Student: The target is a cation transporter from Gammaproteobacteria, with this sequence: MNEINLEQVRAAMFTDPGVKAVDDLRLVPAKEHGRAIAATITVAAPSVDLDLVHAVTARVLADQFGIDQVMLCFNDPGPVPPPPTAAPLKKL

The starting binder is a nanobody: QVQLVESGGGLVQAGGSLRLSCAASGSISDILVMGWYRQAPGKQRELVAAIYSNGRTAYADSVKGRFTLSRDNAKNTVYLQMNSLKPEDTAVYYCNVVAFSVYWGQGTQVTVSS

Predicted complex (target, then binder):
């Protein structure tokens, strides 16, 4: 069984179009099975559905690396304040 | 098994247009996202455009305003309309579907000449 290459894992996470940046990527202890990773994700836009980003990322990493558990923190901008000078991204 | 069928690539003059198609066939359940990526020689593969299952789209900044992604839900097909093409758009374009598994097409060459 080969060791997981975190550089390759990071590269694969960009298959998710909602992912703009990946930081603090690391292996973590899995609960009862397999392999787990943790990372911090900067999303591509405030309107990105975080559950879909998590689901797509988990599916890609399971498919390509056999990773069983994916623990993500998001750089969430918090409540979306009115911008002082620019229109916000519209929710579609 | 799932097959991705890509079409529409080719050679075009700068300023021209092409339309790429990607049809997913076979049994696909739980599609999360579909879209297009490209890879030019000596560069890493990059997102061009994609659509999530909830209908939201993402575009690379370099193609915004020039490329339009559309989807025919009845046919499980996505289209990429590419207008105002530039030599910098020259690359192999790959269809991608993330569902129960991750599927990639074989790629279609797009070449934009001056």
């Amino acid at each position: 069984m080969n060791e997981i290459n975190l550089e390759q894992v990071r590269a694969a996470m960009f298959t998710d179009p909602g992912v703009k940046a990946v930081d603090d990527l690391r292996l973590v202890p899995a609960k009862e099975h397999g392999r787990a990773i943790a990372a911090t994700i900067t999303v591509a836009a405030p309107s990105v559905d975080l559950d879909l980003v998590h689901a797509v990322t988990a599916r890609v990493l399971a498919d390509q690396f056999g990773i069983d558990q994916v623990m993500l923190c998001f750089n969430d901008p918090g409540p979306v304040p009115p911008p002082p000078t620019a229109a916000p991204l519209k929710k579609l | 098994q799932v097959q991705l069928v890509e079409s529409g690539g080719g050679l075009v003059q700068a300023g021209g247009s092409l339309r790429l198609s990607c049809a997913a066939s076979g049994s696909i359940s739980d599609i999360l996202v579909m879209g297009w990526y490209r890879q030019a020689p000596g560069k890493q593969r990059e997102l061009v455009a994609a659509i999530y299952s909830n209908g939201r789209t993402a575009y690379a900044d370099s193609v915004k305003g020039r490329f339009t992604l559309s989807r025919d839900n009845a046919k499980n097909t996505v289209y990429l309309q590419m207008n105002s093409l530039k030599p910098e758009d020259t690359a192999v374009y790959y269809c991608n579907v993330v569902a129960f598994s991750v599927y990639w097409g074989q790629g279609t060459q797009v070449t934009v000449s001056s």

How does it sit on the target?

Tutor: The structures are predicted, and every binding verdict is computed from their interfaces rather than measured. Numbering runs sequentially along each chain, not by an antibody scheme.

The binder's V33, L47, A50, Y52 and A58 gather around P17 in a target loop, and Y52 hydrogen-bonds to target D16 and the G18 backbone. Framework residues Y37 and W104 meet target T15. Binder L32 in CDR1, N54 in CDR2, and V98 and V102 in CDR3 lie along the target's helical stretch from L52 to D63.

Student: The first round changes A to W at position 99, whose backbone hydrogen-bonds to target R59. Does that bring about stronger binding than the starting design, our reference?

Tutor: No, predicted binding weakens sharply. No reliable bound arrangement emerges, so I can only infer that the large ring disturbs how CDR3 lies against the helix.

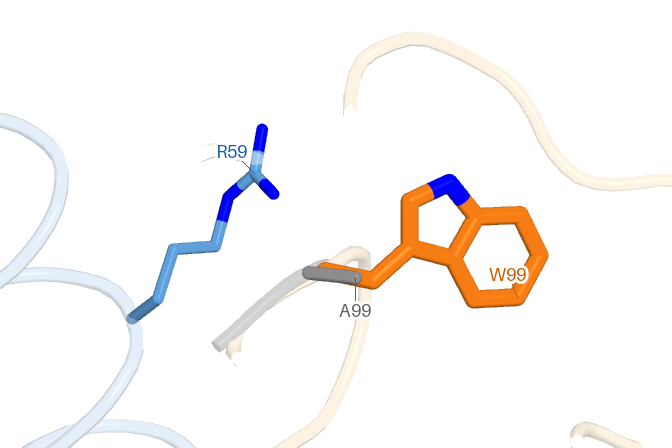
A to W at position 99 near target R59, with the old side chain gray, the new one orange and target residues blue. Here and below, any dashes link polar atoms that lie close in one sampled model; a bond that most other predictions lack is treated as absent in the text.

Student: Next come A to T at position 50, S to R at 53, N to S at 54 and A to F at 99. On the target, A50 touches P17, S53 grazes L52, N54 rests against L52 and A99 bonds to R59. Is this variant a stronger binder?

Tutor: No, it is predicted to be far weaker. It has no convincing placement, and the loss can't be assigned to any one substitution.

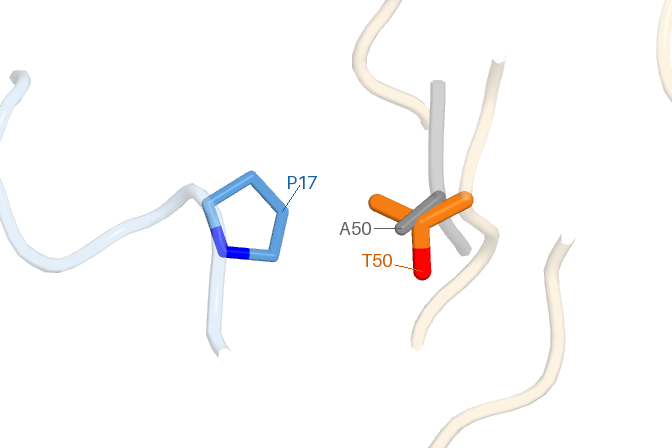
A to T at position 50, beside target P17.

Student: Take V to L at position 33, where valine touches target P17 and V56. Which binds more strongly, variant or reference?

Tutor: The variant appears stronger in the prediction and becomes the reference. Leucine keeps both partners, and binder Y52 now also nestles against target D16. The extra carbon probably fills the space between the target's loop and helix better.

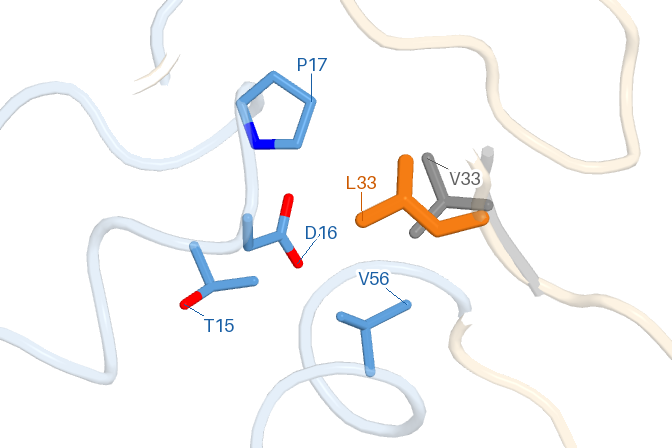
V to L at position 33, with target T15, D16, P17 and V56.

Student: Binder L32 lies against target A55 and V56. Does L to E at position 32 reduce affinity?

Tutor: Yes, it greatly reduces predicted affinity, leaving no dependable complex. A likely reason is the cost of pulling a charged group out of water to face a nonpolar patch.

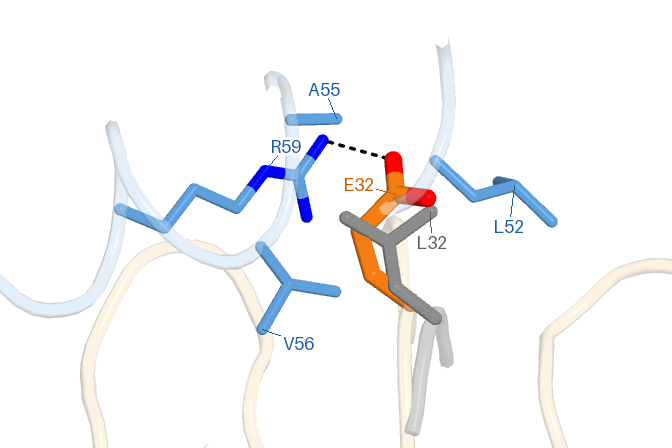
L to E at position 32, with target L52, A55, V56 and R59.

Student: Does V to L at position 98 improve complementarity? The valine contacts target V56, R59 and V60.

Tutor: No, modelled binding worsens greatly, with no clear docking. The same exchange helps at position 33, but here the fit against the helix may already be too snug for a longer side chain.

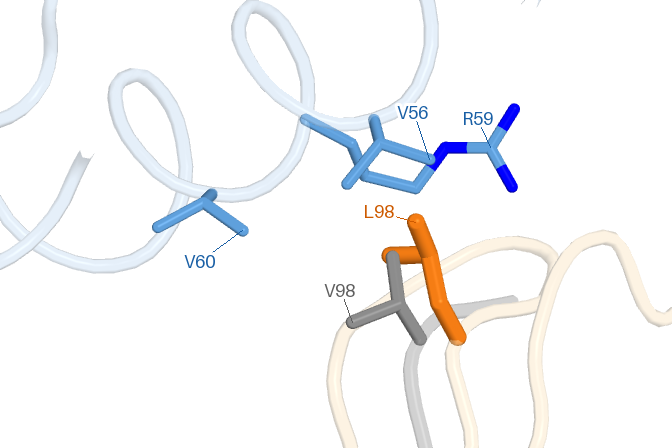
V to L at position 98, facing target V56, R59 and V60.

Student: Binder A58 touches target P17. Does A to L at position 58 bring about stronger binding?

Tutor: No, predicted binding roughly matches the reference, so alanine stays. Leucine still touches only P17, suggesting that its added bulk finds little new surface.

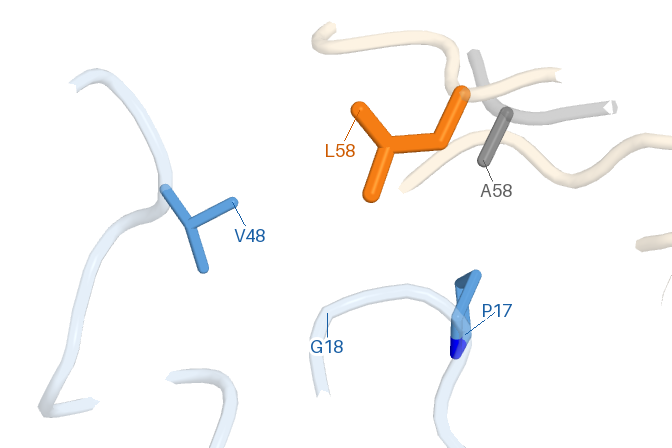
A to L at position 58, with target P17, G18 and V48.

Student: Binder A50 also rests on target P17. Is the variant with A to W at position 50 a stronger binder?

Tutor: No, it is computed to be much weaker, and its placement is uncertain. With several binder residues already around that proline, there is probably no room for tryptophan.

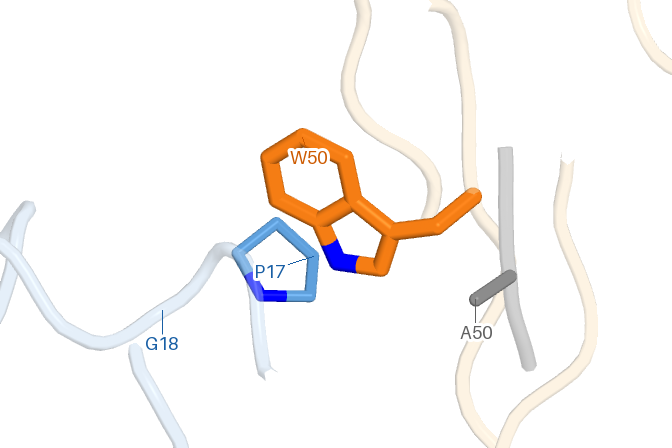
A to W at position 50, near target P17 and G18.

Student: Then rank A to Y at position 50, at the same proline contact, against the reference.

Tutor: The reference is predicted to bind far more strongly. Tyrosine also yields no credible complex, which supports the idea of a tight space suited to a small residue.

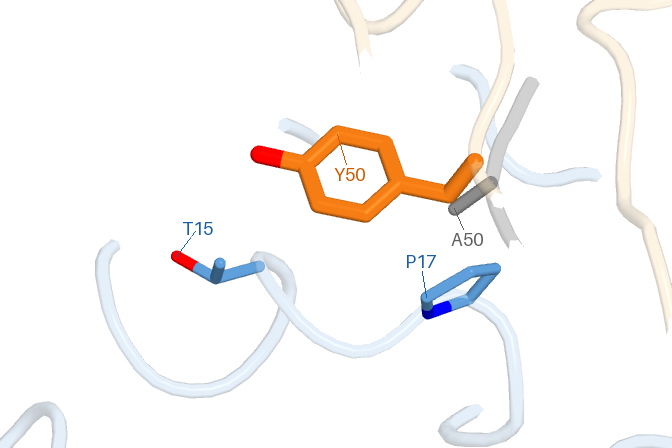
A to Y at position 50, near target T15 and P17.

Student: This round combines L to Y at position 33, A to I at 50, Y to L at 52 and R to V at 56. The first three surround target P17, with Y52 bonding to D16 and G18, while binder R56 hydrogen-bonds to target S47. Does the set reduce affinity?

Tutor: Yes, expected affinity falls steeply, and no trustworthy binding mode remains. Crowding at the proline and the removal of hydrogen-bonding groups are both plausible causes, but this round can't separate them.

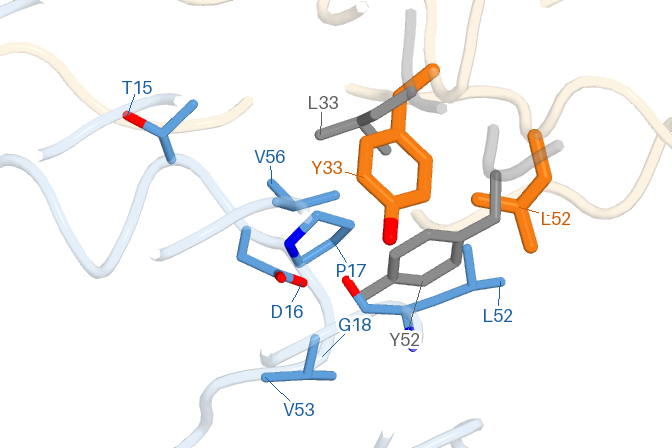
L to Y at position 33 and Y to L at 52, with the variant laid onto the earlier design's pose beside target T15, D16, P17, G18, L52, V53 and V56.

Student: Binder V102 sits against target V60 and D63. Does V to H at position 102 improve complementarity?

Tutor: No, predicted binding is much worse, without a well-defined complex. Although histidine could in principle bond to the aspartate, a compact nonpolar group seems to suit this spot better.

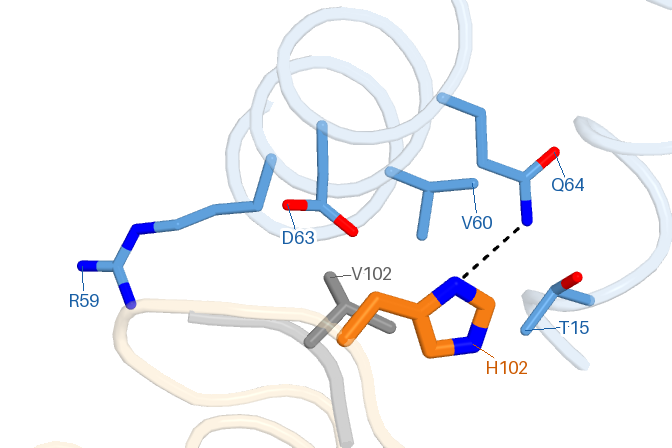
V to H at position 102, with target T15, R59, V60, D63 and Q64.

Student: Now L to V at position 33, R to E at 56, T to I at 57 and F to E at 100. On the target, L33 touches P17 and V56, R56 bonds to S47, T57 has no lasting partner and F100 only brushes R59. Does stronger binding result?

Tutor: No, computed binding is about level, and the reference stays. Binder E56 hydrogen-bonds to target S47 and the V48 backbone, and binder S101 gains a bond to target D63, while Y52 loses its packing against target D16. The new bonds may offset giving up leucine at 33.

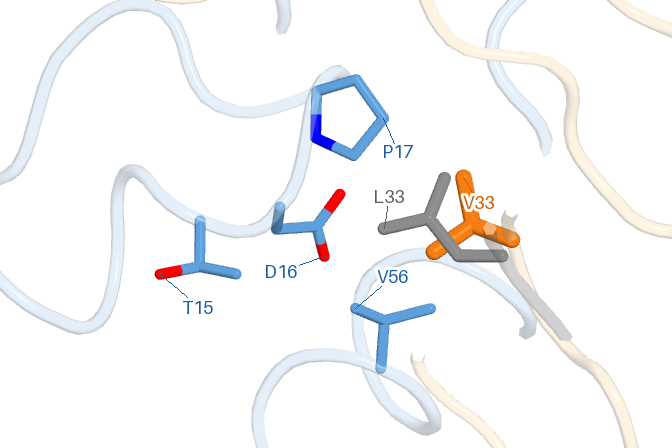
L to V at position 33, with target T15, D16, P17 and V56.

Student: Is the variant with A to F at position 58, where alanine touches target P17, a stronger binder?

Tutor: Yes, it is predicted to be stronger, and F58 joins L33 in the reference. Phenylalanine keeps P17 and adds target V48. Its long, flat ring apparently spans a gap that neither alanine nor leucine bridges.

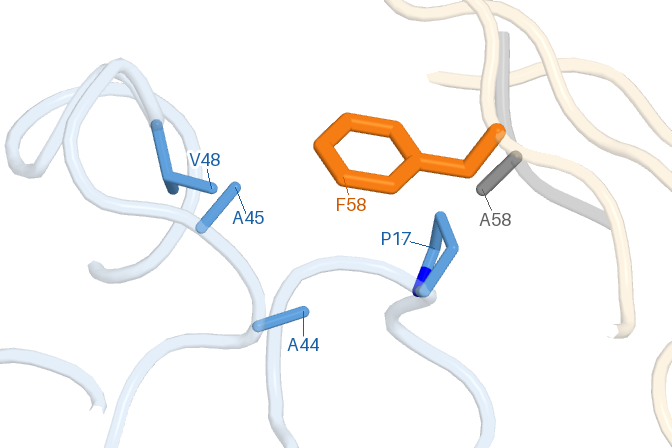
A to F at position 58, with target P17, A44, A45 and V48.

Student: How does L to H at position 33 rank against this reference? The leucine contacts target P17 and V56.

Tutor: The reference binds far more strongly in the prediction. Histidine keeps P17 but loses V56, so a polar ring seems a poor replacement for an aliphatic link between loop and helix.

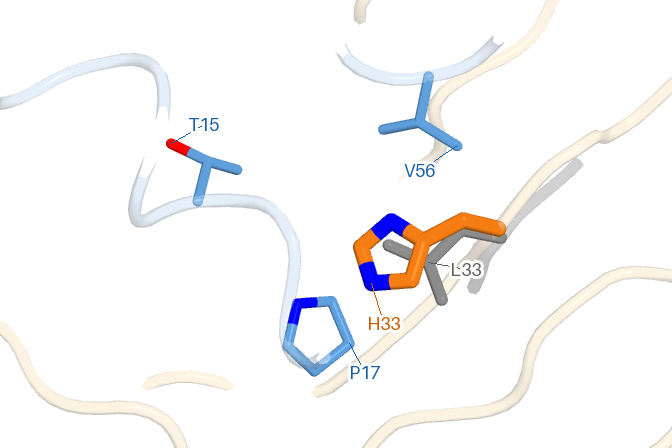
L to H at position 33, with the old binder laid onto the new pose beside target T15, P17 and V56.

Student: Binder Y52 bonds to target D16 and G18 and lies against target D16, P17, L52 and V56. Does Y to K at position 52 reduce affinity?

Tutor: Yes, modelled affinity drops heavily. Lysine forms a salt bridge with D16 and still touches target L52, but loses P17, V56 and the G18 bond. Elsewhere, binder R56 gains packing with target S47, and F58 with target G18. These gains apparently can't replace a ring that covers nonpolar surface while also hydrogen-bonding.

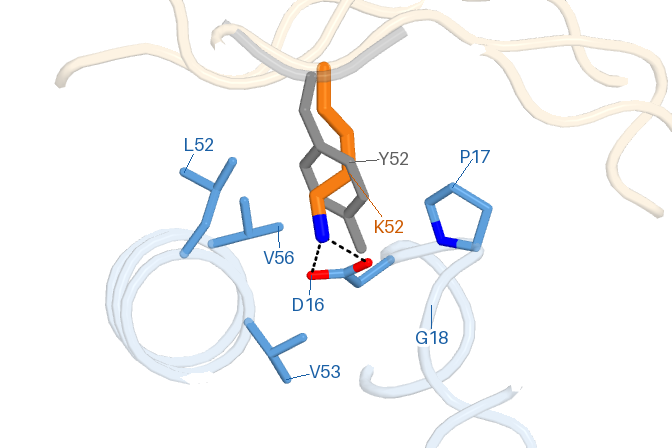
Y to K at position 52, with target D16, P17, G18, L52, V53 and V56.

Student: Consider S to A at position 53, F to V at 58, V to I at 98 and A to V at 99. On the target, S53 skims L52, F58 touches P17 and V48, V98 touches V56 and V60, and A99 bonds to R59. Does complementarity improve?

Tutor: No, predicted binding worsens severely, and the binder has no reliable position. Losing the ring at 58 or crowding CDR3 could be responsible, though neither is isolated here.

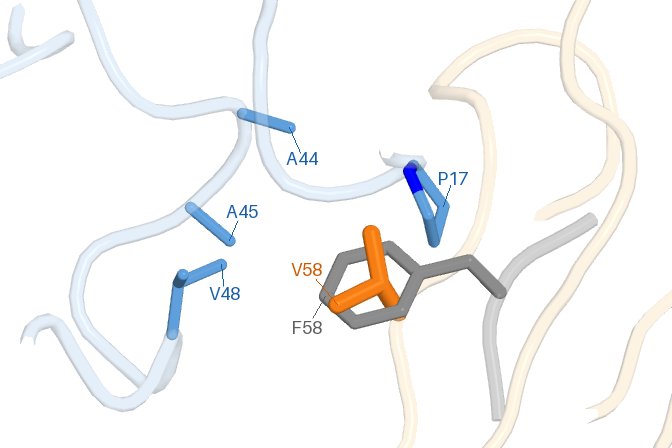
F to V at position 58, with target P17, A44, A45 and V48.

Student: What about D to N at position 30, R to Q at 56, T to I at 57 and F to P at 100? D30 and T57 have no consistent target partner, R56 now just grazes target S47, and F100 leans on target R59. Do these bring about stronger binding?

Tutor: Yes, stronger binding is predicted, and all four are kept. Binder Q56 hydrogen-bonds to S47, and the P100 backbone to R59. Binder Y52 gains packing with target G18 and V48, and V102 with R59, while V98 loses target V60. Proline may steady CDR3 and glutamine may suit the serine, but no single substitution can take the credit.

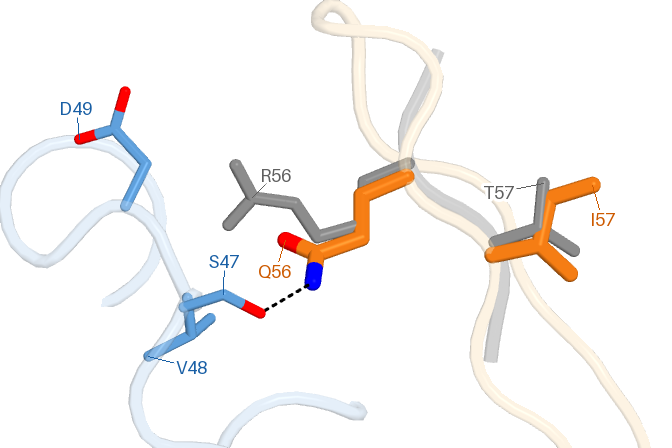
R to Q at position 56 and T to I at 57, near target S47, V48 and D49.

Student: Which design is best overall?

Tutor: That one, carrying N30, L33, Q56, I57, F58 and P100. Its predicted binding is far better than the starting design's, with moderate confidence in the interface. Its sequence is: QVQLVESGGGLVQAGGSLRLSCAASGSISNILLMGWYRQAPGKQRELVAAIYSNGQIFYADSVKGRFTLSRDNAKNTVYLQMNSLKPEDTAVYYCNVVAPSVYWGQGTQVTVSS

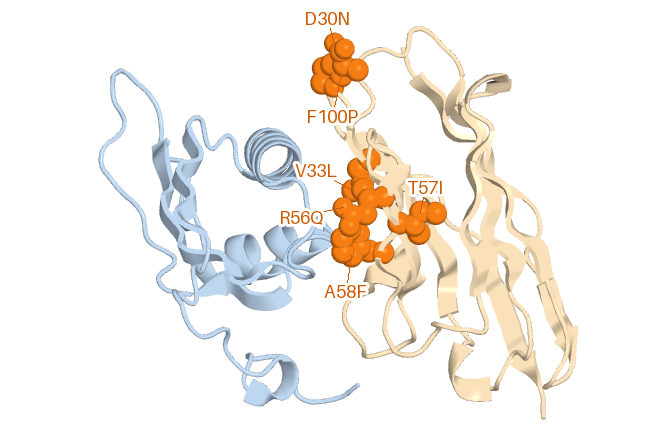
The whole final complex, with the target pale blue, the binder pale orange and side chains that differ from the start as orange spheres.

Student: So what does this target want from a binder?

Tutor: The predictions favor a close, mostly nonpolar fit around target P17. On the binder, that means leucine at 33 reaching to the helix, a small alanine at 50, tyrosine at 52 for both packing and hydrogen bonds, and phenylalanine at 58, which in the final design also meets target A44, A45 and V48.

Along the helix they favor keeping binder L32, V98 and V102. Hydrogen bonds from binder Y37 to target T15, Q56 to S47 and the P100 backbone to R59 complete the interface, though the support for Q56 and P100 comes only from a combined change.

They disfavor large rings at 50 and 99, leucine at 98, glutamate at 32, histidine at 33 or 102, and trading the tyrosine at 52 for a salt bridge. Added bulk appears to help only where there is room for it and nonpolar target surface within reach.